# Reading a Binding Site on LexA, One Swap at a Time

What is the target? It is LexA, the bacterial repressor that holds DNA-repair genes in check until DNA is damaged. The binder is an antibody Fv, with a heavy chain (HC) and a light chain (LC). Every structure and every binding outcome below is computed; none is measured. Residues are numbered sequentially along each chain shown.

Target LexA: MNEQDKWDKNSSKTIDIPLLGVVACGVPMLAEENILERIPIDTNIAKPPYKYFLLRAKGTSMNKKDIEEGDLLLVRVQSTANNGDIVVALVNDEATVKEYRKVGNIVVLKPHSTDPDNKRIILTENLVIQGIVVLVIPRV

Starting binder: VH: DVQLKQSGPGLVQPSQSLSITCTVSGFSSTNYADHWVRQSPGKGLEWLGVITYDGSTKYNAAFISRLTISKDNSKSQVFFKMNSLQANDTGIYYCGRGETEDVIQYWGQGTSVTVSS VL: DIQMTQTTSSLSASLGDRVTISCRASQDIDDDLNWYQQKPDGTVKLLIYYADILYSGVPSRFSGSGSGTDYSLTISNLEQEDIATYFCQQFDNGRVTFGGGTKLEIK

Backbone model:
Amino acid sequence: MNEQDKWDKNSSKTIDIPLLGVVACGVPMLAEENILERIPIDTNIAKPPYKYFLLRAKGTSMNKKDIEEGDLLLVRVQSTANNGDIVVALVNDEATVKEYRKVGNIVVLKPHSTDPDNKRIILTENLVIQGIVVLVIPRV
Amino acid sequence: DVQLKQSGPGLVQPSQSLSITCTVSGFSSTNYADHWVRQSPGKGLEWLGVITYDGSTKYNAAFISRLTISKDNSKSQVFFKMNSLQANDTGIYYCGRGETEDVIQYWGQGTSVTVSS
Amino acid sequence: DIQMTQTTSSLSASLGDRVTISCRASQDIDDDLNWYQQKPDGTVKLLIYYADILYSGVPSRFSGSGSGTDYSLTISNLEQEDIATYFCQQFDNGRVTFGGGTKLEIK
């Protein structure tokens, strides 16, 4: 095995993941005007064939789950969630990051926050899931 | 309409095993958990354990050495087996299902179990 | 382990009364609490989940309230079919603890 073969084998381990500026209803998330930059992520983390985006965390609604303002969230693109997933969702056209819980026709989006003003959101419909958070990359 | 039907013997001799089968009908979700709960005479409800759709289990530490919860998803059945029963294991045993492991939305009719010498 | 305490084990009230049943957790459980009704024949039903959300098909005379460590179930306009034992239940990652129950009788 020559040096070039070893090099080529090692160089195949990352994928460029878009960091988005906006998560909004009716705007294509991956349009070039919405991509702030592309960040290489290990394919053992961002696994094909799934699609991903990065989002920078804002606010304190999930700080008891170690999501601090400024952290990068690796989000796997999907329109559904399981109970216990941390979702990126649109509620009244505004993005929120919460724990997803569903029983019957009721969805509860639960914060995990040290701020008691961060309230759970109870919905019977009109939830748009953009994806689930699969990794938190702390701000340095 | 969701129904949980429990089957199993009601009279068990000391040191023998208790087996209860919970058969679920009318449930259409693929994300669910099944709990087992008992009620002894003069006591409240006591949680025994849970099994999720993927087969993962959690047990009350007081019962983990003698309790096995298992399932057969193709038959919509959940199985409860507890070994080494004694008189203080007398009570009513329930299965319960929820779309999440947090909430028991549907309960079986209960299985009255008497452990006699 | 989180312990759930229902200090009132038995309670009598008249038809049409408003009844409040209390439940206290040994630590903050962040609204992770459910209420169940057990009829005299042993039938158990969910009433309230996540502290204050009424389960589908449950009469609106039932309501839940509370936060932190202190929670309550309220039954307004008490009816004969409300004769039952009421249990609170906390949850923590699939693990469950029940309160001791409050038996409600109608005088």
């Amino acid at each position: 095995m020559n040096e070039q073969d070893k090099w080529d084998k090692n160089s195949s381990k990352t994928i460029d993941i878009p960091l988005l500026g906006v998560v909004a209803c009716g705007v294509p998330m991956l349009a070039e005007e919405n991509i702030l930059e592309r960040i290489p992520i290990d394919t053992n983390i961002a696994k094909p064939p799934y699609k991903y985006f990065l989002l920078r965390a804002k606010g304190t609604s999930m700080n008891k789950k170690d999501i601090e303002e400024g952290d990068l969230l690796l989000v796997r693109v999907q329109s559904t969630a399981n109970n216990g997933d941390i979702v990126v969702a649109l509620v009244n056209d505004e993005a929120t990051v919460k724990e997803y819980r569903k029983v019957g026709n009721i969805v509860v989006l639960k914060p995990h926050s040290t701020d008691p003003d961060n309230k759970r959101i109870i919905l019977t419909e009109n939830l748009v899931i953009q994806g689930i958070v699969v990794l938190v990359i702390p701000r340095v | 309409d969701v129904q949980l039907k429990q089957s199993g013997p009601g009279l068990v001799q000391p040191s023998q095993s208790l087996s209860i089968t919970c058969t679920v009908s009318g449930f259409s979700s693929t994300n669910y958990a099944d709990h087992w709960v008992r009620q002894s005479p003069g006591k409240g409800l006591e949680w025994l354990g849970v099994i999720t759709y993927d087969g993962s289990t959690k047990y009350n530490a007081a019962f983990i050495s003698r309790l096995t919860i298992s399932k057969d998803n193709s038959k919509s059945q959940v199985f409860f087996k507890m070994n080494s029963l004694q008189a203080n294991d007398t009570g009513i045993y329930y299965c319960g299902r929820g779309e999440t492991e947090d909430v028991i939305q549907y309960w079986g009719q209960g299985t009255s179990v008497t452990v006699s010498s | 382990d989180i312990q759930m305490t229902q200090t009132t084990s038995s309670l009598s009230a008249s038809l049409g009364d408003r009844v409040t049943i209390s439940c206290r957790a040994s630590q903050d459980i962040d609204d992770d609490l459910n209420w169940y009704q057990q009829k005299p024949d042993g039938t158990v039903k969910l009433l309230i989940y996540y502290a204050d959300i009424l389960y589908s098909g449950v009469p609106s005379r039932f309501s839940g309230s509370g936060s932190g460590t202190d929670y309550s179930l309220t039954i307004s306009n008490l009816e004969q079919e409300d004769i039952a034992t009421y249990f609170c239940q906390q949850f923590d990652n699939g693990r469950v603890t029940f309160g001791g129950g409050t038996k409600l009788e109608i005088k």

Where does the binder sit? It covers target strands carrying Arg101, Val103, Val108, Lys110 and Ile122, plus loops with Asn83, Gly104 and Arg120. The site is basic, with hydrophobic patches. In the starting model, LC Asp30, Asp32 and Asp52 form salt bridges with the basic residues, while LC Tyr49, Tyr50 and Ile53 supply packing. From HC CDR-H3, Glu99 reaches the backbone of Gly104, Thr100 packs against Asn83 and Gln105 against Val103.

Each trial changes the parent sequence, meaning the best predicted design so far.

## 1. HC E99L and LC D30Y

What if trial 1 replaces an acid on each chain, with swaps E99L in CDR-H3 and D30Y in CDR-L1? The calculation strongly disfavors the pair, and the parent sequence stands. HC Glu99 hydrogen-bonds to the backbone of target Gly104, and LC Asp30 holds Lys110 by a salt bridge and a backbone hydrogen bond. The new model is too uncertain to show what replaces them. Neither Leu nor Tyr carries a negative charge, which probably costs the pair on this basic site.

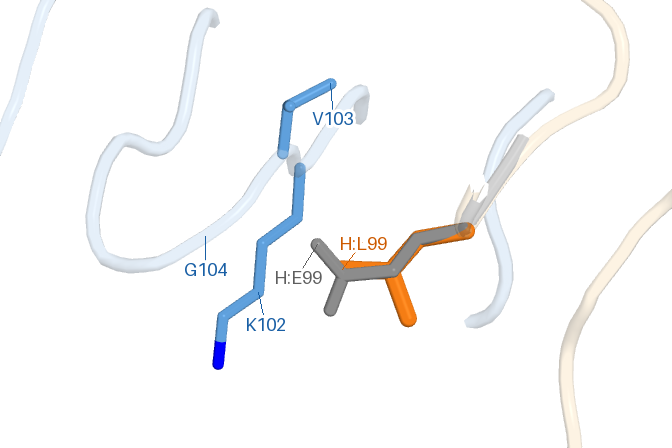
HC E99L laid onto the earlier design's pose, near target Lys102, Val103 and Gly104, with the old side chain gray, the new one orange and the target's residues blue. In every panel, a dashed line is a polar contact in that particular model; only those that persist from model to model count as bonds in the text.

## 2. HC S29L, HC N31R and LC Y55F

Can three swaps at the edges help: S29L and N31R in CDR-H1, and Y55F in CDR-L2? Together they make a far poorer predicted binder, so none is kept. In the parent sequence, HC Ser29 has no lasting contact, HC Asn31 only grazes target Asn82, and LC Tyr55 only grazes Val103. Little is given up, and the variant's pose is unreliable, so the contacts do not explain the drop or say which swap causes it.

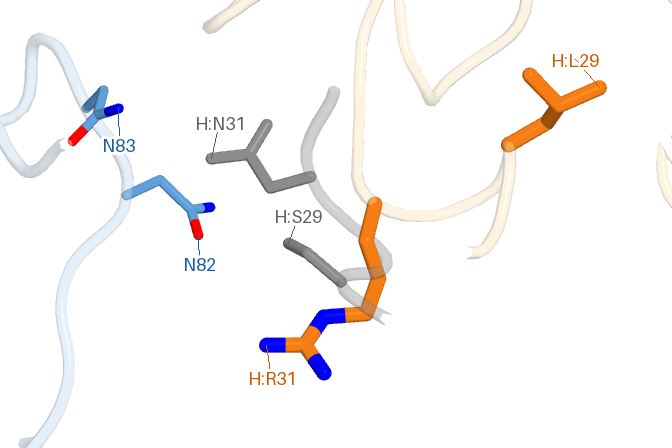
HC N31R and S29L laid onto the earlier design's pose, near target Asn82 and Asn83.

## 3. HC T100N, HC D102I and LC D32Y

What follows from T100N and D102I in CDR-H3, joined by D32Y in CDR-L1? The trio is strongly disfavored by the calculation, and the parent sequence is unchanged. LC Asp32 bridges target Arg101 and Lys110, HC Thr100 packs on Asn83, and HC Asp102 lies lightly against Arg101. No trustworthy pose shows the new contacts. Two acids disappear beside basic residues, a likely part of the loss, though T100N cannot be ruled out.

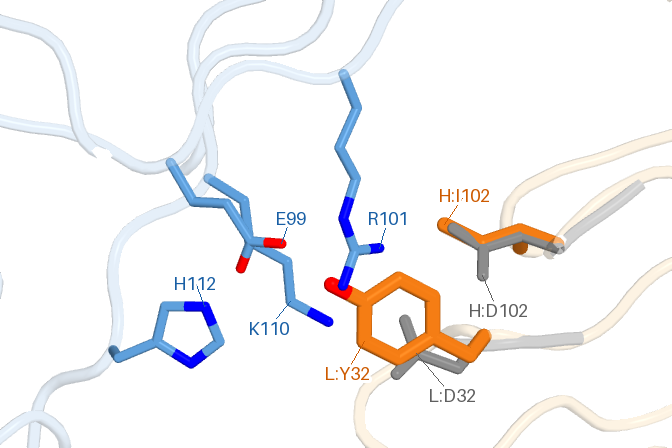
LC D32Y and HC D102I laid onto the earlier design's pose, near target Glu99, Arg101, Lys110 and His112.

## 4. HC N31R, HC Y32P and LC D31L

What do N31R and Y32P in CDR-H1 do alongside D31L in CDR-L1? This combination is a better predicted binder, and all three swaps enter the parent sequence. HC Arg31 now packs on target Asn82, hydrogen-bonds to the backbone of Asn83 and forms a salt bridge with Asp85. LC Leu31 packs on Arg120, where Asp31 had only a slight contact, and its backbone hydrogen-bonds there too. HC Pro32, like Tyr32, has no steady contact. Elsewhere, HC Glu101 and Asp102 gain salt bridges with Arg101, while LC Asp30 lets go of Lys110. Arg31's positive charge opposite Asp85 plausibly helps, but the trial does not separate the swaps.

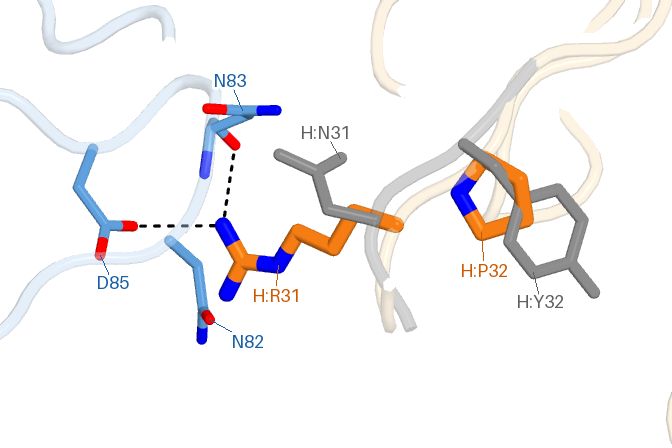
HC N31R and Y32P, with the old binder laid onto the new pose, near target Asn82, Asn83 and Asp85.

## 5. HC E99W and LC D32E

Does Trp suit CDR-H3 position 99, with D32E made in CDR-L1? The calculation disfavors this pair by a wide margin, and neither swap is kept. HC Glu99 packs on target Val103, its side chain hydrogen-bonds to the backbone of Gly104, and its own backbone bonds to Asn83. LC Asp32 pairs with Arg120. The variant's contacts cannot be read with confidence. Trp, like Leu in the first trial, lacks Glu's acid group, a plausible handicap; D32E keeps its charge, so charge alone cannot account for any harm it does.

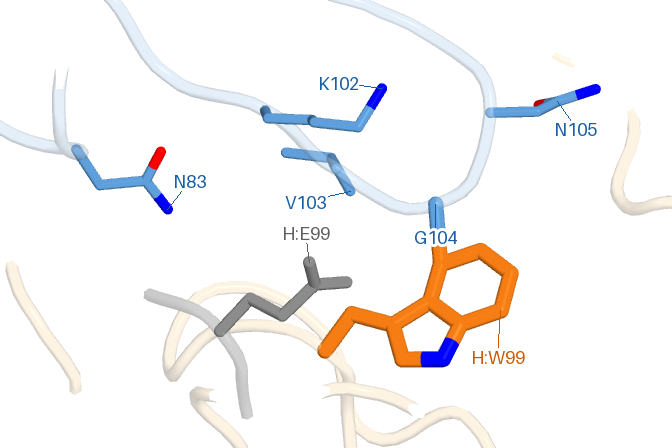
HC E99W near target Asn83, Lys102, Val103, Gly104 and Asn105.

## 6. HC R31L and LC Y49E

What if CDR-H1 loses its Arg through R31L while Y49E puts an acid in the light-chain framework? The result is a far poorer predicted binder, and the parent sequence holds. HC Arg31 contacts target Asn82, Asn83 and Asp85; LC Tyr49 packs on Val103 and Ile106 and hydrogen-bonds to the backbone of Val103. The new pose is too doubtful to compare. A charged Glu is probably a poor match for those two hydrophobic residues, but R31L may contribute as well.

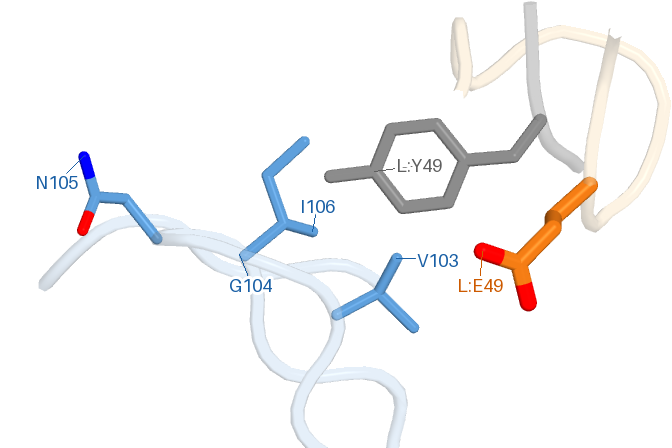
LC Y49E near target Val103, Gly104, Asn105 and Ile106.

## 7. HC R31I and LC Y50F

Is Ile any better at CDR-H1 position 31, with Y50F in CDR-L2? The pair is disfavored, plainly though not drastically, and is dropped. HC Ile31 merely grazes target Asn82, losing Arg31's hydrogen bond to Asn83 and salt bridge with Asp85. LC Phe50 still packs well, on Arg101, Val103 and Val108, and keeps the backbone bond to Arg120. The pose shifts: light-chain acids regain Lys110 and Arg120, but HC Glu99 and Glu101 lose polar contacts. Ile's lack of charge is one likely cost.

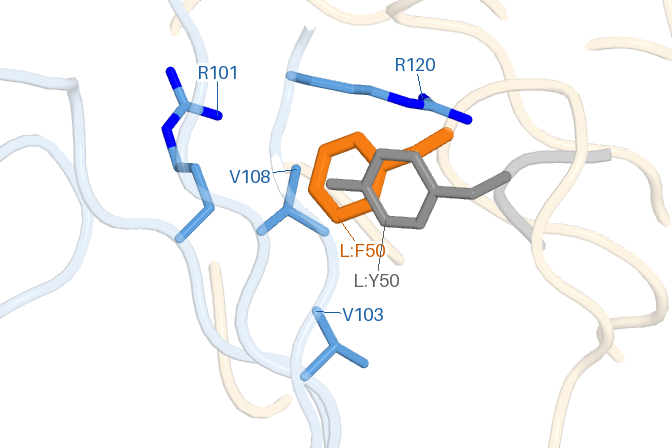
LC Y50F near target Arg101, Val103, Val108 and Arg120.

## 8. HC R31D and LC L31I

What if the charge at CDR-H1 position 31 is reversed by R31D, with L31I in CDR-L1? The calculation disfavors the change, and the parent sequence remains. HC Asp31 has no steady contact, so everything Arg31 does at target Asn82, Asn83 and Asp85 is gone. LC Ile31 still packs on Arg120 but loses the backbone hydrogen bond. A negative side chain cannot pair with Asp85, which probably counts against R31D.

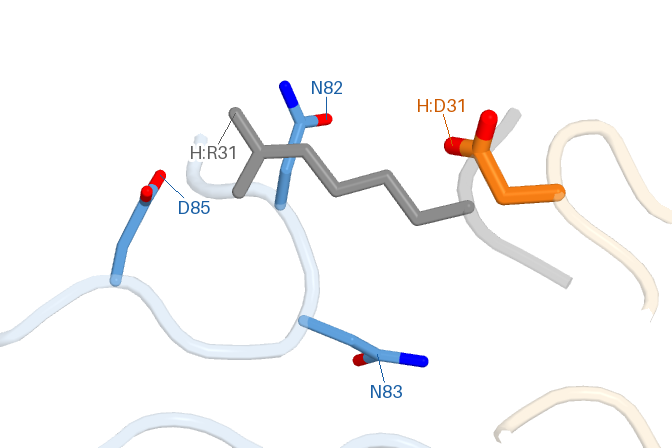
HC R31D near target Asn82, Asn83 and Asp85.

## 9. HC A33V and LC Y55F

Can two quiet positions matter, A33V in CDR-H1 and Y55F in CDR-L2? Together they give a better predicted binder, and both are carried forward. HC Val33 has no steady contact, as Ala33 had none; LC Phe55 brushes target Val103. The larger change is a shift in pose. LC Asp30 recovers its backbone bond and salt bridge to Lys110, and LC Asp32 pairs with Arg101, while HC Arg31 gives up Asn83 and Asp85. The regained charge pairs may explain the gain, but which swap prompts them is unclear.

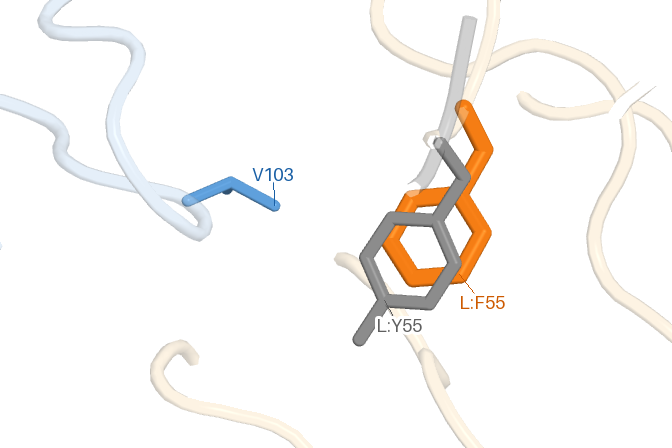
LC Y55F near target Val103.

## 10. LC L31I, LC Y49Q and LC D52S

How does the light chain take three swaps: L31I in CDR-L1, Y49Q in the framework and D52S in CDR-L2? Very poorly, by the calculation, and all three are discarded. Ile31 packs on target Arg120 much as Leu31 does. Gln49 moves from Val103 to Ile106, and Ser52 loses Asp52's salt bridge with Arg120. Asp30 and Asp32 also lose their bonds to Lys110 and Arg101. New heavy-chain contacts at Arg101 and Val103 do not compensate. Uncharged Ser cannot replace Asp opposite Arg120, a probable share of the loss.

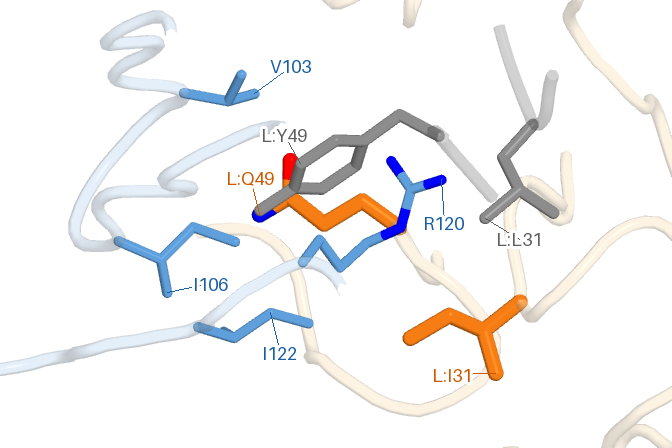
LC Y49Q and L31I near target Val103, Ile106, Arg120 and Ile122.

## 11. HC D102P, LC Y49F and LC D52L

Does an aromatic ring at framework position 49 suffice, when Y49F comes with D102P in CDR-H3 and D52L in CDR-L2? This trio is a far poorer predicted binder, leaving the parent sequence in place. LC Phe49 packs on target Val103 and Ile106, and HC Pro102 packs on Arg101. But LC Leu52 drops the salt bridge with Arg120, and LC Asp30 and Asp32 lose theirs with Lys110 and Arg101. The packing survives while charge pairs vanish, so the latter are the likelier cause.

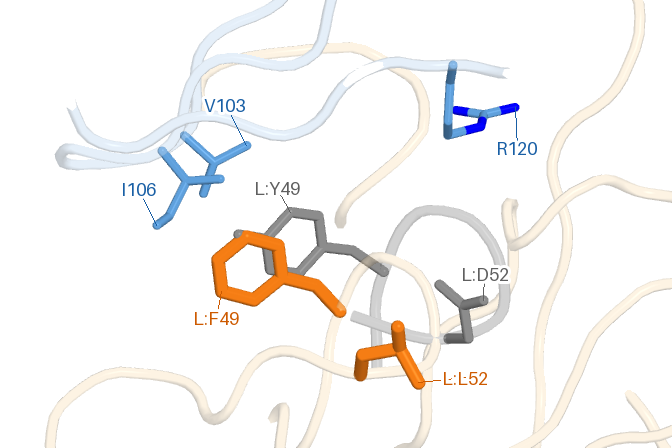
LC Y49F and D52L near target Val103, Ile106 and Arg120.

## 12. HC R31N, HC T100S and LC V96A

What if side chains are trimmed by R31N in CDR-H1, T100S in CDR-H3 and V96A in CDR-L3? The calculation disfavors the set, and it is not adopted. HC Asn31 loses Arg31's packing on target Asn82, and HC Ser100 moves from Asn83 to Val103. LC position 96 has no steady contact either way. On the light chain, Asp32 and Tyr50 both lose Arg101. Asn is shorter than Arg, which may explain the lost contact at Asn82.

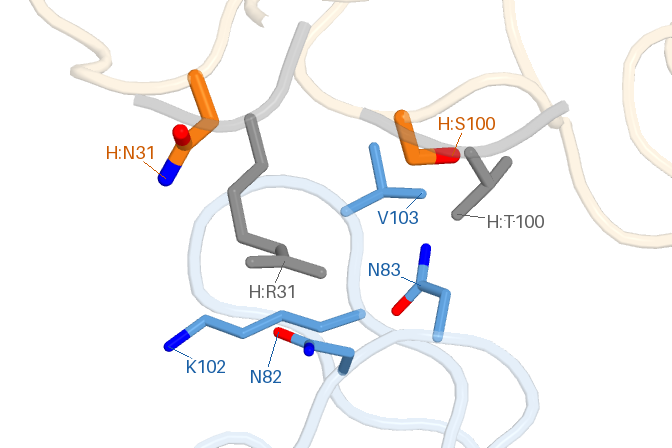
HC T100S and R31N near target Asn82, Asn83, Lys102 and Val103.

## 13. LC F55Y and LC V96A

Is Tyr welcome again at CDR-L2 position 55, with V96A in CDR-L3? The pair is strongly disfavored, and Phe55 and Val96 stay. Tyr55 brushes target Val103 just as Phe55 does, and position 96 still touches nothing steadily. LC Tyr49 even gains a hydrogen bond to the backbone of Val103. The contacts therefore leave this large drop unexplained.

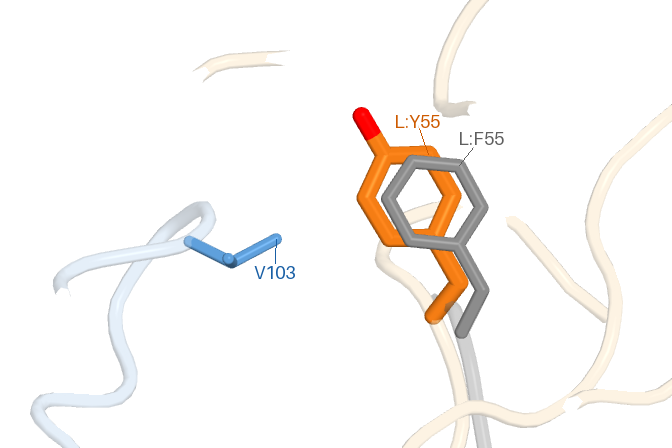
LC F55Y near target Val103.

## 14. LC I29V and LC N93K

Can swaps away from the target count, here I29V in CDR-L1 and N93K in CDR-L3? Yes: the pair is a better predicted binder, and both join the parent sequence. Neither position has a steady target contact before or after, and no other contact changes. The reason is not visible at the interface.

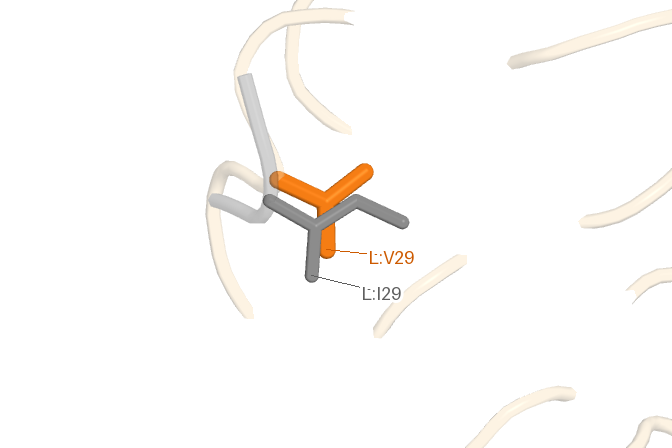
LC I29V, with no target residue close enough to be drawn.

## 15. LC D30T and LC Y49L

Can Thr stand in for Asp at CDR-L1 position 30, alongside framework swap Y49L? The calculation disfavors the pair, and the parent sequence is kept. Thr30 retains the backbone hydrogen bond to target Lys110 and adds one from its side chain, but the salt bridge is gone. Leu49 still packs on Val103, and LC Ile53 gains packing on Ile106. Losing the negative charge opposite Lys110 is the likeliest visible cost.

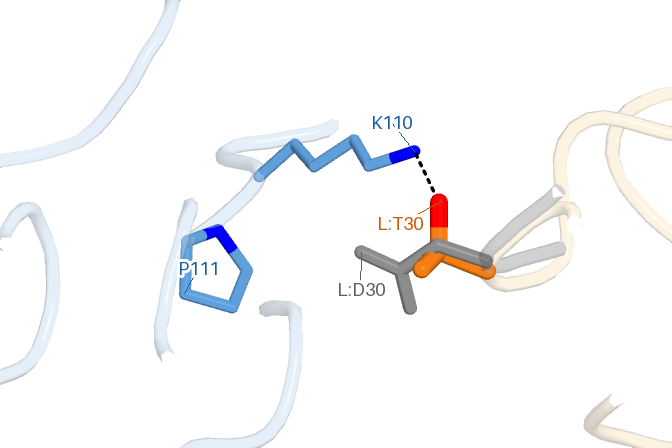
LC D30T near target Lys110 and Pro111.

## 16. HC T100W and LC Y50L

Does more bulk help, with T100W in CDR-H3 and Y50L in CDR-L2? The two swaps make a poorer predicted binder and are set aside. HC Trp100 packs on target Asn83, Gly84 and Arg101, more than Thr100 manages. LC Leu50 keeps Val108 and the backbone bond to Arg120 but trades Arg101 for Lys110. Meanwhile HC Glu99 loses its backbone bond to Asn83, and LC Asp32 its salt bridge with Lys110. The added packing apparently does not repay those polar losses.

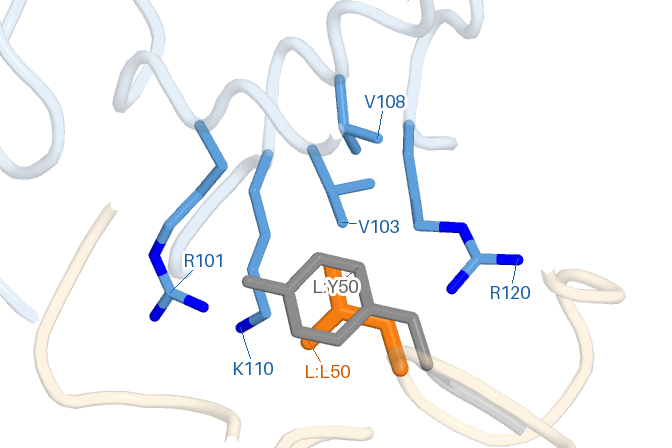
LC Y50L near target Arg101, Val103, Val108, Lys110 and Arg120.

## The best predicted design

Which sequence comes out on top? It is the parent sequence after trial 14, with HC N31R, Y32P and A33V, and LC I29V, D31L, Y55F and N93K. It is predicted to be far better than the start, with a confident modelled interface.

Final binder: VH: DVQLKQSGPGLVQPSQSLSITCTVSGFSSTRPVDHWVRQSPGKGLEWLGVITYDGSTKYNAAFISRLTISKDNSKSQVFFKMNSLQANDTGIYYCGRGETEDVIQYWGQGTSVTVSS VL: DIQMTQTTSSLSASLGDRVTISCRASQDVDLDLNWYQQKPDGTVKLLIYYADILFSGVPSRFSGSGSGTDYSLTISNLEQEDIATYFCQQFDKGRVTFGGGTKLEIK

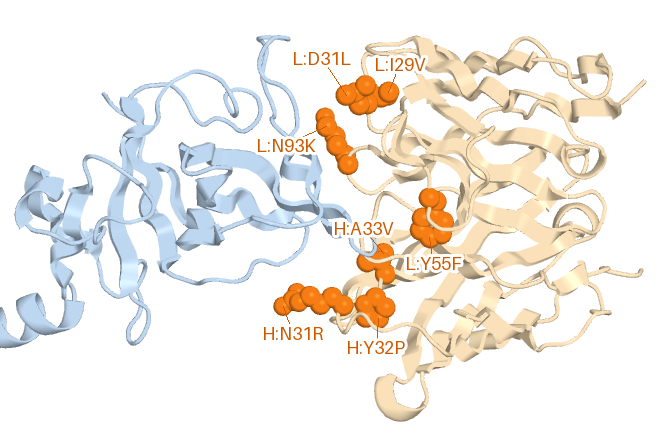
The whole final complex, target pale blue and binder pale orange, with the side chains that differ from the start as orange spheres.

## What this target wants from a binder

What do the predictions favor? Above all, acids facing the basic strip: LC Asp30 at Lys110, LC Asp32 at Arg101 and Lys110, LC Asp52 at Arg120, and HC Asp102 at Arg101. Every trial that replaces one of them does worse, always alongside other swaps. HC Glu99 also looks worth keeping, for Asn83, Val103 and Gly104.

Which other side chains suit the site? Tyr at LC 49 and 50 covers Val103, Val108 and Arg101, and no substitute tried there does better. Ile53 packs on Ile122, and Leu at LC 31 packs on Arg120. HC Thr100 sits at Asn83, where Asn, Ser and Trp all belong to losing sets. HC Arg31 suits Asn82; Leu, Ile, Asp and Asn all appear in poorer designs, yet Arg also appears in the losing second trial, so it is no guarantee.

What is best avoided? Removing acids near Arg101, Lys110 and Arg120, placing an acid at LC 49, and trusting extra bulk to make up for lost polar contacts. Since swaps came in groups, these remain leanings, and the benefit of LC I29V with N93K is a reminder that contacts do not explain everything.